A leucine on a loop of the target sits at the heart of this site, where side chains from two of the binder's helices close around it. The target is a coenzyme Q-binding protein COQ10 START domain-containing protein from the Terrabacteria group, and the binder is a 66-residue minibinder. Every structure and outcome described here is computed, and none has been measured.

Target sequence: MAEIHKSATIDAPIEKVFDFVDDPANFPRYVPNVERVADVIRTEKRLGDSFRVIYKVLGVTFDEKFKVTAHQRPNRLDSSFEGGMKGTFTWSFAPEGNQTQIKVDIAYTLAGGPIGKAIDAMMLERTNEKTIEHTLQNIQKTLAGGAVSTG

Starting binder sequence: QNFPEGLTRAHFRQLYRIAESLVAEPGVDSDAEARRRLRRKFRANGAPPRFFEFAMSIYRTIKLLQ

A model of the two together, with the target as the first chain:
Amino acid sequence: MAEIHKSATIDAPIEKVFDFVDDPANFPRYVPNVERVADVIRTEKRLGDSFRVIYKVLGVTFDEKFKVTAHQRPNRLDSSFEGGMKGTFTWSFAPEGNQTQIKVDIAYTLAGGPIGKAIDAMMLERTNEKTIEHTLQNIQKTLAGGAVSTG
Amino acid sequence: QNFPEGLTRAHFRQLYRIAESLVAEPGVDSDAEARRRLRRKFRANGAPPRFFEFAMSIYRTIKLLQ
Repeated sequence: MAEIHKSATIDAPIEKVFDFVDDPANFPRYVPNVERVADVIRTEKRLGDSFRVIYKVLGVTFDEKFKVTAHQRPNRLDSSFEGGMKGTFTWSFAPEGNQTQIKVDIAYTLAGGPIGKAIDAMMLERTNEKTIEHTLQNIQKTLAGGAVSTG
Repeated sequence: QNFPEGLTRAHFRQLYRIAESLVAEPGVDSDAEARRRLRRKFRANGAPPRFFEFAMSIYRTIKLLQ
């Protein structure tokens, strides 16, 4: 079981931040290694919404099926996922003055099979940590309307 | 497309470290230059040539996430 815990402050109102993240079609815009999102199914109450995320990490293509397990606008969005990896993906949002604190908590394992046997778990974990770090930076850049500082 | 046949965990570690060393080099400003330098590193490290494109994919991942 590997875990990722990251947070950032976004220069935007909480409803704007939540709604940006809540739309899975936006994933390729801010998650650096996502190729596409497919098979989006929306439920009336949002619980049980599902979609597939296709992404590449260290030369390996993953196809993960996400299912929304909690939807509490504008504060909380939980999903489970399974495919090449299996786990949970939680977004938490809180107001911070005129800004939003966003927090990501992910817990996952590699599924068995050829991918799980050959990939070095430490190298994958480091890469996934960096992916989430860049994800939060890209959300900051996209929603604040400014470029990320070079320094 | 997904996973090269015959890739072991030891191969993965070797390819990752070779790719990581290439990311650390200054002056790699194009795919063509990256490929040229990676081919040299493959020869120097005895890496199996059949994994070359997989190693390029690893390099691109690490470079993207710098």

That leucine is target Leu58. In the starting design, binder helix 1 lies against it and against the target stretch from Gly116 to Arg126. Helix 3 meets the Leu58 loop and runs on to target Pro32 and His134. Each design makes one swap in the template, meaning the best binder so far, and is compared with it.

## Design 1: Tyr16Phe

Tyr16Phe scores below the starting design. Binder Tyr16, in helix 1, rests against target Leu58 and Met123. Phenylalanine keeps the ring and drops only the hydroxyl, yet the binder can no longer be placed reliably. The hydroxyl appears to matter, although the starting contacts do not show why.

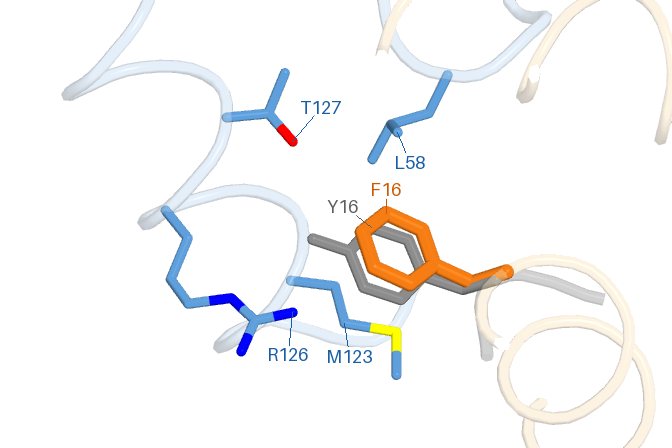
Tyr16Phe, with the old side chain in gray, the new one in orange, and target Leu58, Met123, Arg126 and Thr127 in blue. Dashes in these pictures mark polar contacts in a single prediction; a bond that most other predictions lack is treated as absent in the text.

## Design 2: Glu20Tyr

The calculation disfavors Glu20Tyr. One turn further along helix 1, Glu20 forms a salt bridge with target Arg126. Tyrosine replaces its negative charge with a bulky neutral ring, and the predicted complex becomes uncertain. Loss of the charge pair is a plausible cause, and the template keeps its glutamate.

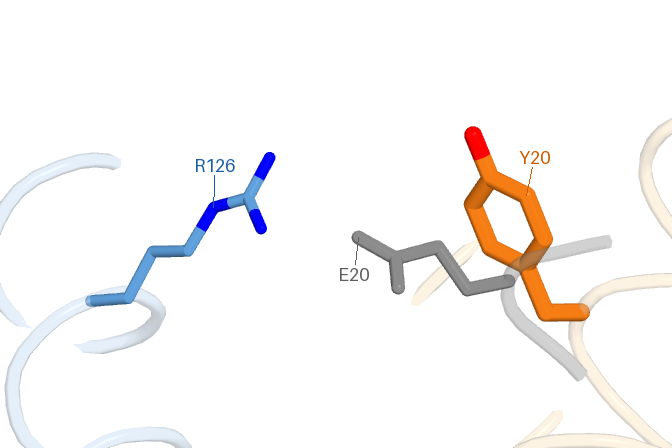
Glu20Tyr on the binder, beside target Arg126.

## Design 3: Arg9Leu

Arg9Leu outperforms the starting design in silico. Arg9, in helix 1, hydrogen bonds to the backbone of target Gly116, Lys117 and Ile119 and leans on Ala118. Leucine gives up those bonds and sits against target Asp120, while across the interface binder Leu65 loses touch with target Thr131.

The gain may arise because arginine's hydrogen bonds come at a price: a long, charged side chain must be held still and partly stripped of water. Leucine is compact and well suited to a helix. This design becomes the template.

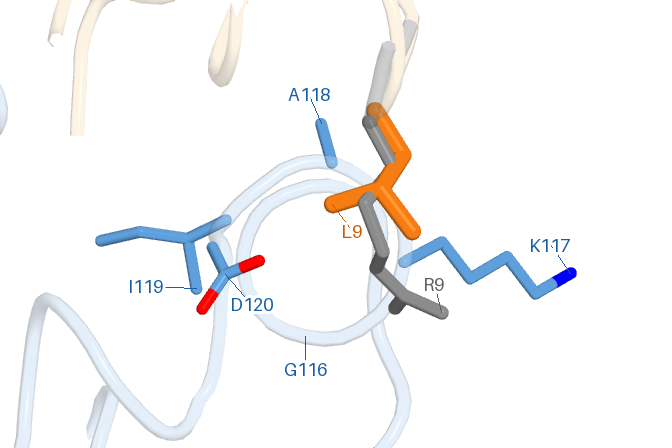
Arg9Leu alongside target Gly116, Lys117, Ala118, Ile119 and Asp120.

## Design 4: Leu65Trp

With Leu65Trp, predicted binding is much weaker. Leu65, at the end of helix 3, nestles among target Pro32, Lys130 and His134, and its backbone hydrogen bonds to His134. The tryptophan variant has no dependable position on the target. Its double ring is probably too large for the space between the target's loop and helix.

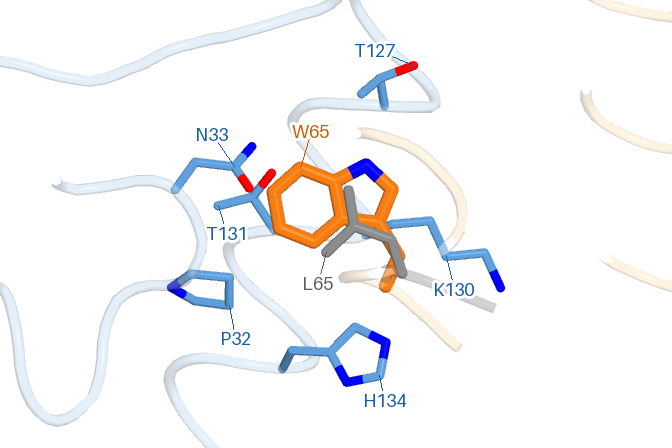
Leu65Trp among target residues including Pro32, Lys130, Thr131 and His134.

## Design 5: Thr61Trp

Thr61Trp is predicted to be strongly deleterious. Thr61 of helix 3 does two jobs at target Leu58, pressing against the residue and hydrogen bonding to its backbone. With tryptophan, no convincing complex emerges. The swap removes the hydroxyl and adds considerable bulk at once, so either change could be responsible.

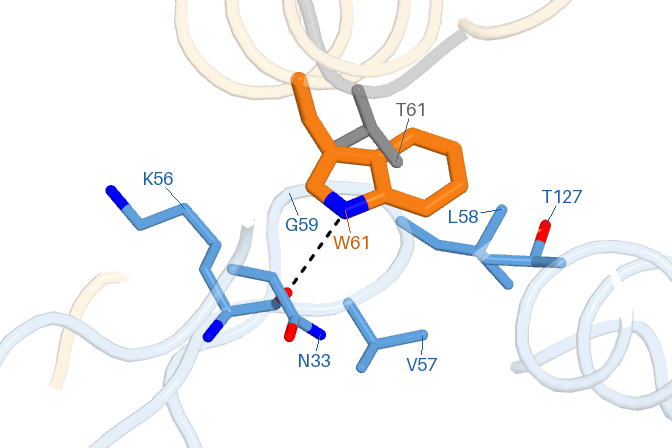
Thr61Trp with target Asn33, Lys56 through Gly59, and Thr127.

## Design 6: Tyr16Glu

Tyr16Glu scores far below the template. In the current template, Tyr16 covers target Leu58 and Met123 and also hydrogen bonds to Arg126. Glutamate could in principle pair with that arginine, but the prediction does not settle on a binding mode. A charged group is likely a poor substitute for a ring beside two hydrophobic residues. Together with Tyr16Phe, this suggests that both ring and hydroxyl contribute.

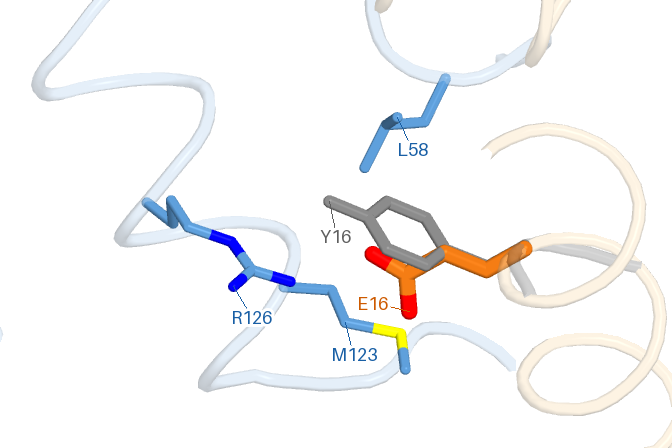
Tyr16Glu laid onto the earlier design's pose, with target Leu58, Met123 and Arg126.

## Design 7: Leu9Tyr

Leu9Tyr underperforms in silico by a wide margin. Leu9 lies against target Asp120, whereas tyrosine leaves the binder's placement too doubtful for new contacts to be read. A long, rigid aromatic side chain may not fit where the shorter leucine does, so leucine stays.

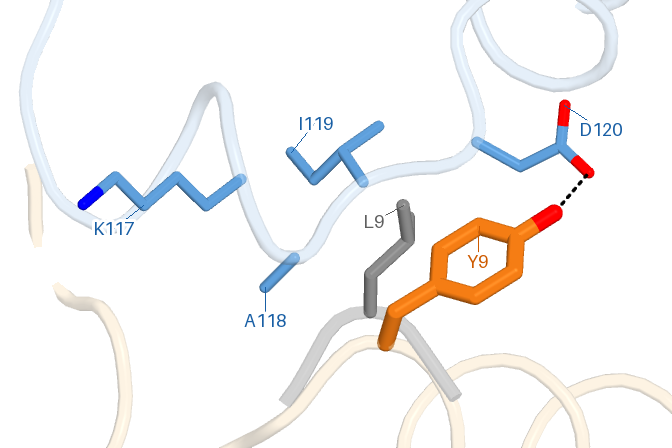
Leu9Tyr near target Lys117, Ala118, Ile119 and Asp120.

## Design 8: Glu5Phe

Glu5Phe is disfavored by the calculation. Position 5 lies in the binder's N-terminal loop, and neither side chain makes lasting contact with the target. Nearby, however, binder Phe3 loses its contact with target Val60. The effect may therefore be indirect, with an extra hydrophobic ring changing how the loop lies.

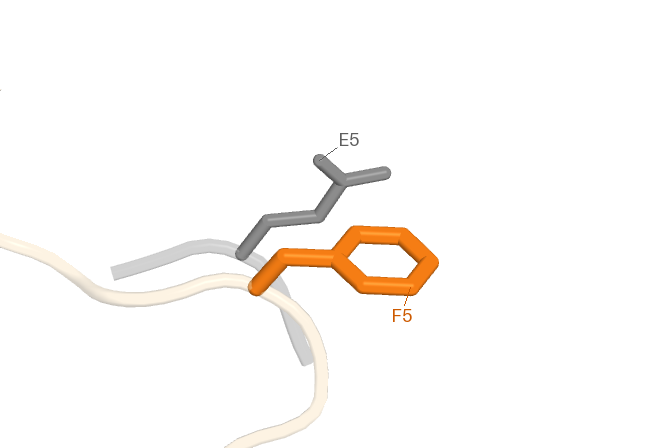
Glu5Phe on the binder, with no target residue close enough to be drawn.

## Design 9: Asn2Asp

Asn2Asp is predicted to be neutral. Asn2, in the same loop, only grazes target Gly59, and aspartate finds no regular partner. At the binder's other end, Leu64 picks up target Asn33, Leu65 regains Thr131, and the Gln66 backbone hydrogen bonds to His134. These additions bring no net advantage, and the swap is not carried forward.

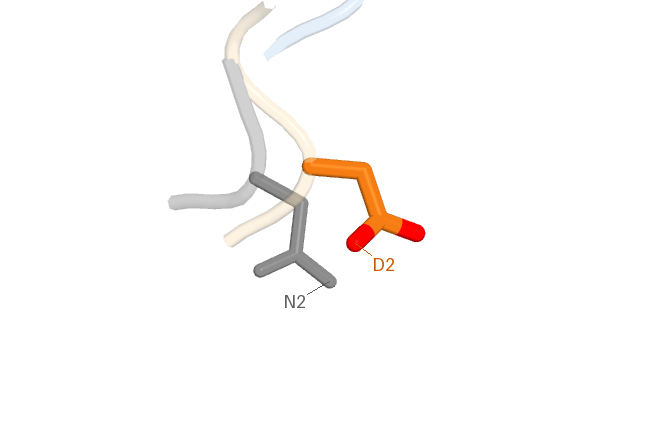
Asn2Asp on the binder, with no target residue within drawing range.

## Design 10: Phe12Ala

Predicted binding is far weaker after Phe12Ala. From helix 1, the Phe12 ring spans both sides of the site, touching target Leu58 on one and Ile119, Asp120 and Met123 on the other. Alanine manages only a faint contact with target Ala118. Its methyl group presumably leaves a gap in the hydrophobic center of the interface.

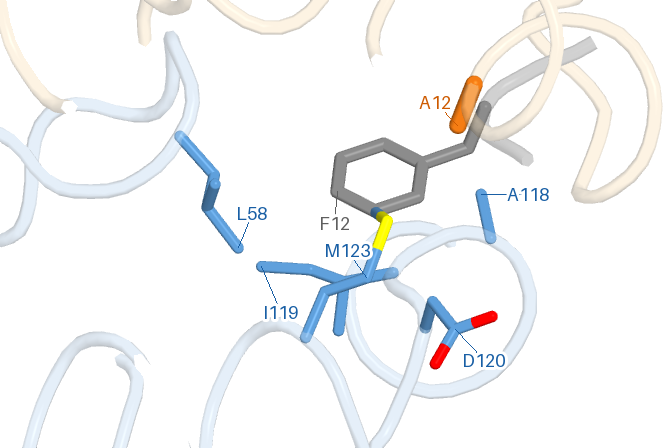
Phe12Ala surrounded by target Leu58, Ala118, Ile119, Asp120 and Met123.

## Design 11: Phe12Tyr

The calculation strongly disfavors Phe12Tyr. The ring that sits among target Leu58, Ile119, Asp120 and Met123 gains only a hydroxyl, but that is enough to make the modelled complex unreliable. The added group may lack room, or may be buried without a hydrogen bond partner. With smaller and larger replacements both faring poorly, this spot seems closely matched to phenylalanine.

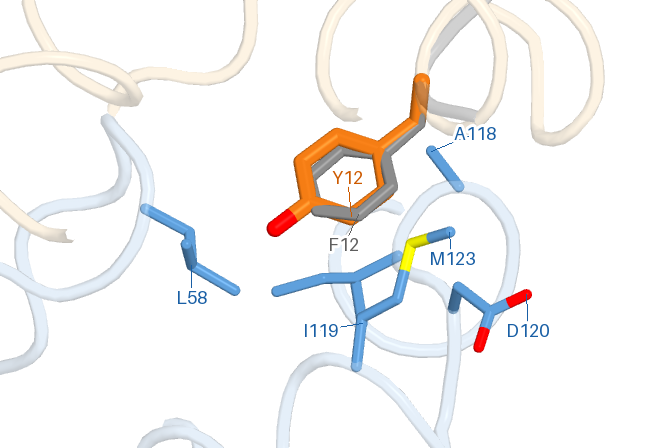
Phe12Tyr superimposed on the earlier design's pose, with target Leu58, Ala118, Ile119, Asp120 and Met123.

## Design 12: Phe54Val

Phe54Val scores below the template. Phe54, in helix 3, lies across target Gly59 and Val60, while valine scarcely reaches Gly59. Binder Ser57 gains a hydrogen bond to the Gly59 backbone, which does not make up the difference. Glycine leaves the main chain exposed, and a broad ring probably covers such a surface better than a short, branched side chain.

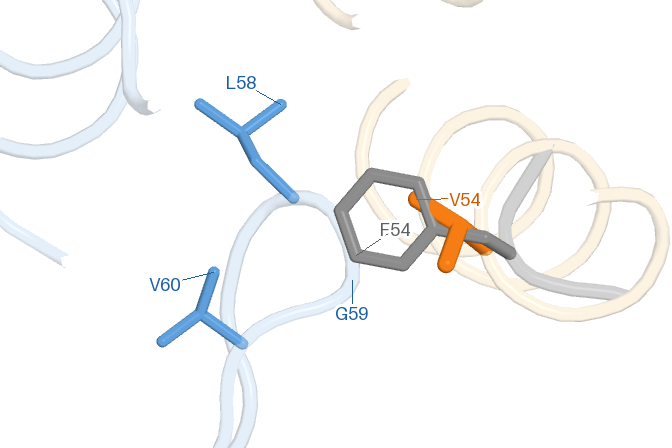
Phe54Val opposite target Leu58, Gly59 and Val60.

## Design 13: Leu9Met

Leu9Met is predicted to be deleterious. Methionine reaches further than leucine, touching target Ala118 and Ile119 as well as Asp120. Binder Asn2 also gains a hydrogen bond to the backbone of target Thr61, but binder Tyr16 loses its bond to Arg126. That loss, or the cost of ordering a flexible side chain, may outweigh the wider contact. Compared with arginine, tyrosine and methionine, leucine is the most compact residue tried here, which may be its advantage.

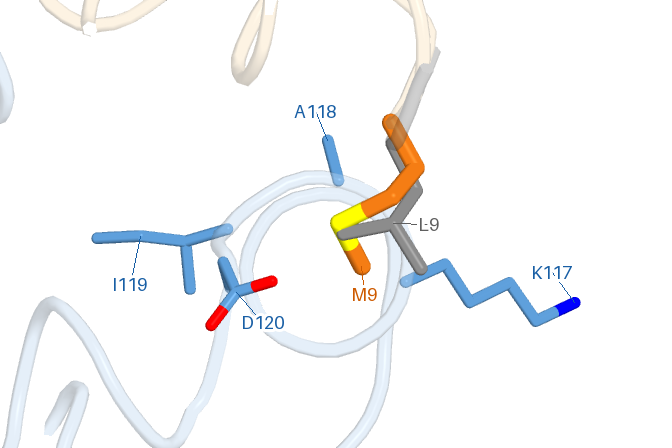
Leu9Met next to target Lys117, Ala118, Ile119 and Asp120.

## Design 14: Phe3Ile

With Phe3Ile, predicted binding is stronger. Phe3, in the N-terminal loop, touches target Val60, Pro114 and Ala118. Isoleucine keeps Ala118 and exchanges the others for Ile115, and binder Thr61 gains a contact with target Val57. The smaller aliphatic side chain may fit better against the target helix and let helix 3 settle nearer the Leu58 loop. The template now carries Phe3Ile/Arg9Leu.

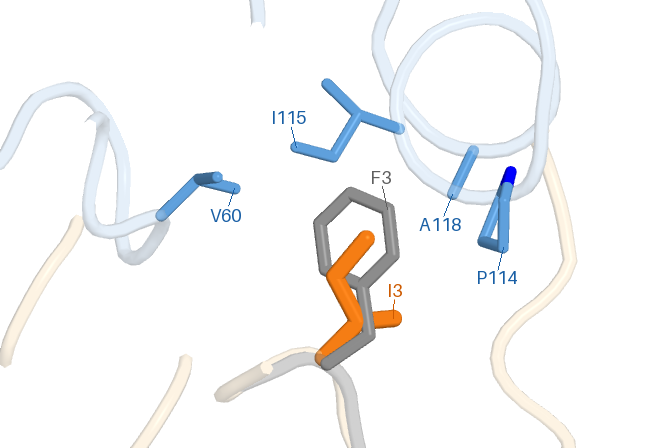
Phe3Ile with target Val60, Pro114, Ile115 and Ala118.

## Design 15: Ile58Leu

Ile58Leu underperforms heavily in silico. Binder position 58, in helix 3, happens to share its number with its partner, target Leu58, and both isomers touch that residue. The differences lie elsewhere: binder Thr61 loses its hydrogen bond to the target Leu58 backbone, while binder Ile3 gains contact with Val60. Moving the side chain's branch point may shift the helix against the loop just enough to break that bond.

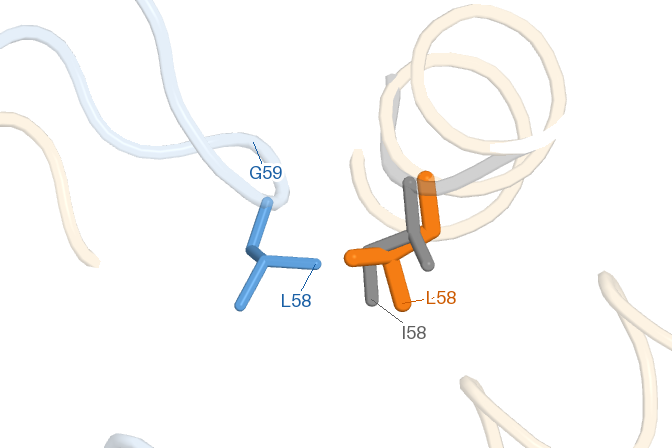
Binder swap Ile58Leu facing target Leu58 and Gly59.

## Design 16: Asn2Asp

On the newer template, Asn2Asp again scores about level. This time Asn2 has more to lose, since it touches target Val60 and Thr61 and hydrogen bonds to both the backbone and side chain of that threonine. Aspartate holds none of these contacts, while binder Arg13 gains one with target Met123. Hydrogen bonds from a mobile chain end seem to count for little, perhaps because water replaces them easily. The template retains Asn2.

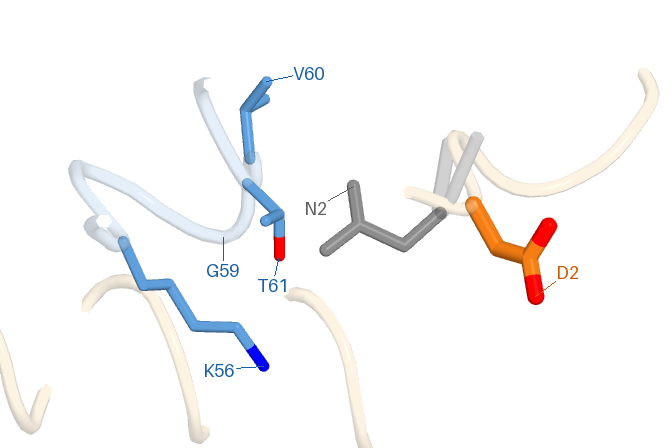
Asn2Asp near target Lys56, Gly59, Val60 and Thr61.

## Design 17: Ser57Gly

The calculation favors Ser57Gly. Ser57, in helix 3, only brushes target Lys56 and Gly59, and glycine makes similarly light contact with target Leu58 and Gly59. These contacts do not explain the gain. Glycine usually destabilizes a helix, but removing the side chain might let the target loop approach more comfortably. The swap joins the template.

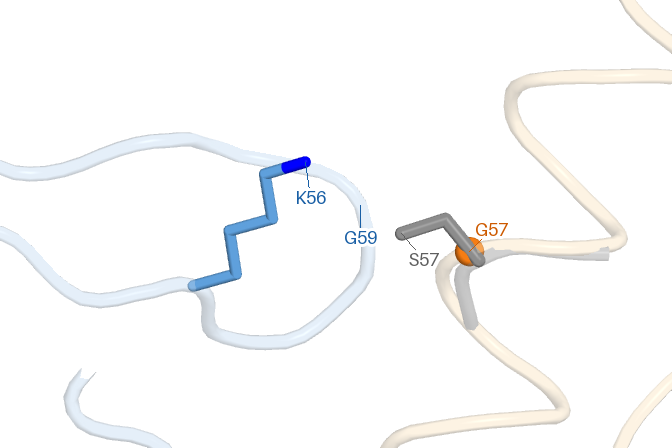
Ser57Gly beside target Lys56 and Gly59.

## Design 18: Ile58Glu

Ile58Glu scores far below the template. Isoleucine offers target Leu58 a hydrophobic surface, and with glutamate the binder has no trustworthy docked position. Burying a charge against leucine is likely costly. Because Ile58Leu also fares badly, the position appears to need isoleucine's shape as well as its nonpolar character.

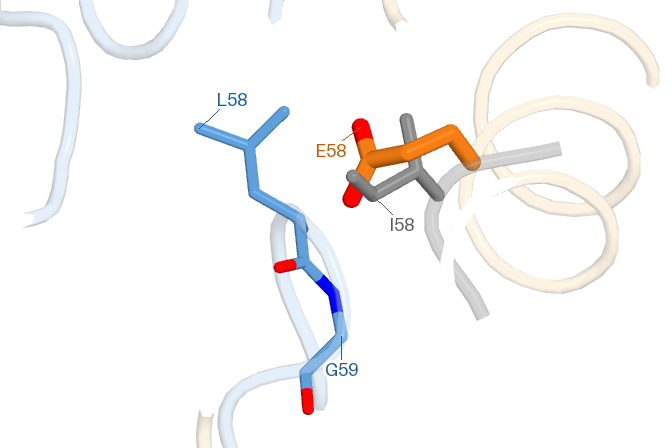
Binder swap Ile58Glu with target Leu58 and Gly59.

## The top-ranked design

The best binder is design 17, which carries Phe3Ile/Arg9Leu/Ser57Gly. It scores far above the starting design, and its interface is predicted with confidence.

Final binder sequence: QNIPEGLTLAHFRQLYRIAESLVAEPGVDSDAEARRRLRRKFRANGAPPRFFEFAMGIYRTIKLLQ

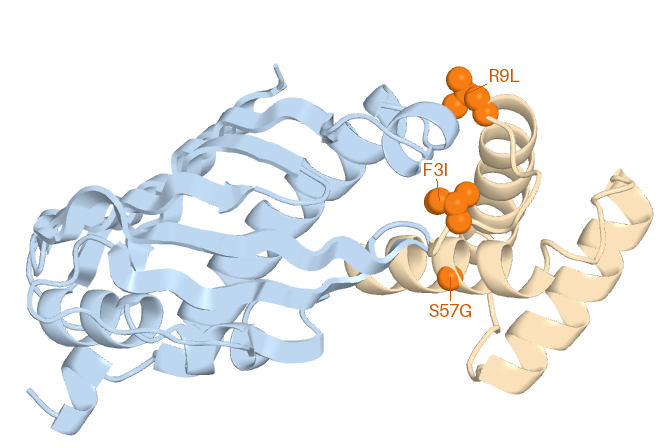
The whole final complex, with the target in pale blue, the binder in pale orange, and side chains that differ from the start as orange spheres.

## What this target wants

The predictions favor a close hydrophobic fit around target Leu58. From helix 1, they prefer phenylalanine at position 12 and tyrosine at 16, both spanning target Leu58 and Met123, with the tyrosine also hydrogen bonding to Arg126. From helix 3, they prefer isoleucine at 58, threonine at 61 for its bond to the target backbone, a broad ring at 54, and glycine over serine at 57.

Around this center, medium-sized aliphatic side chains are favored: binder Ile3 against target Ile115, Leu9 against Ile119 and Asp120, and Leu65 between Pro32 and the helix bearing His134. Binder Arg13 keeps a salt bridge with target Asp120, and Leu64 touches Pro32 and Asn33, although neither position is varied. Glutamate is preferred to tyrosine at binder position 20, even though its initial salt bridge is not among the final contacts. Position 2 accepts asparagine or aspartate.

The calculations disfavor aromatic swaps at binder positions 5, 9, 61 and 65, negative charge at 16 or 58, and shrinking the rings at 12 or 54. Near target Leu58, even the conservative swaps Phe12Tyr, Tyr16Phe and Ile58Leu are predicted to weaken binding, so exact shape and hydroxyl placement appear to matter as well as hydrophobicity.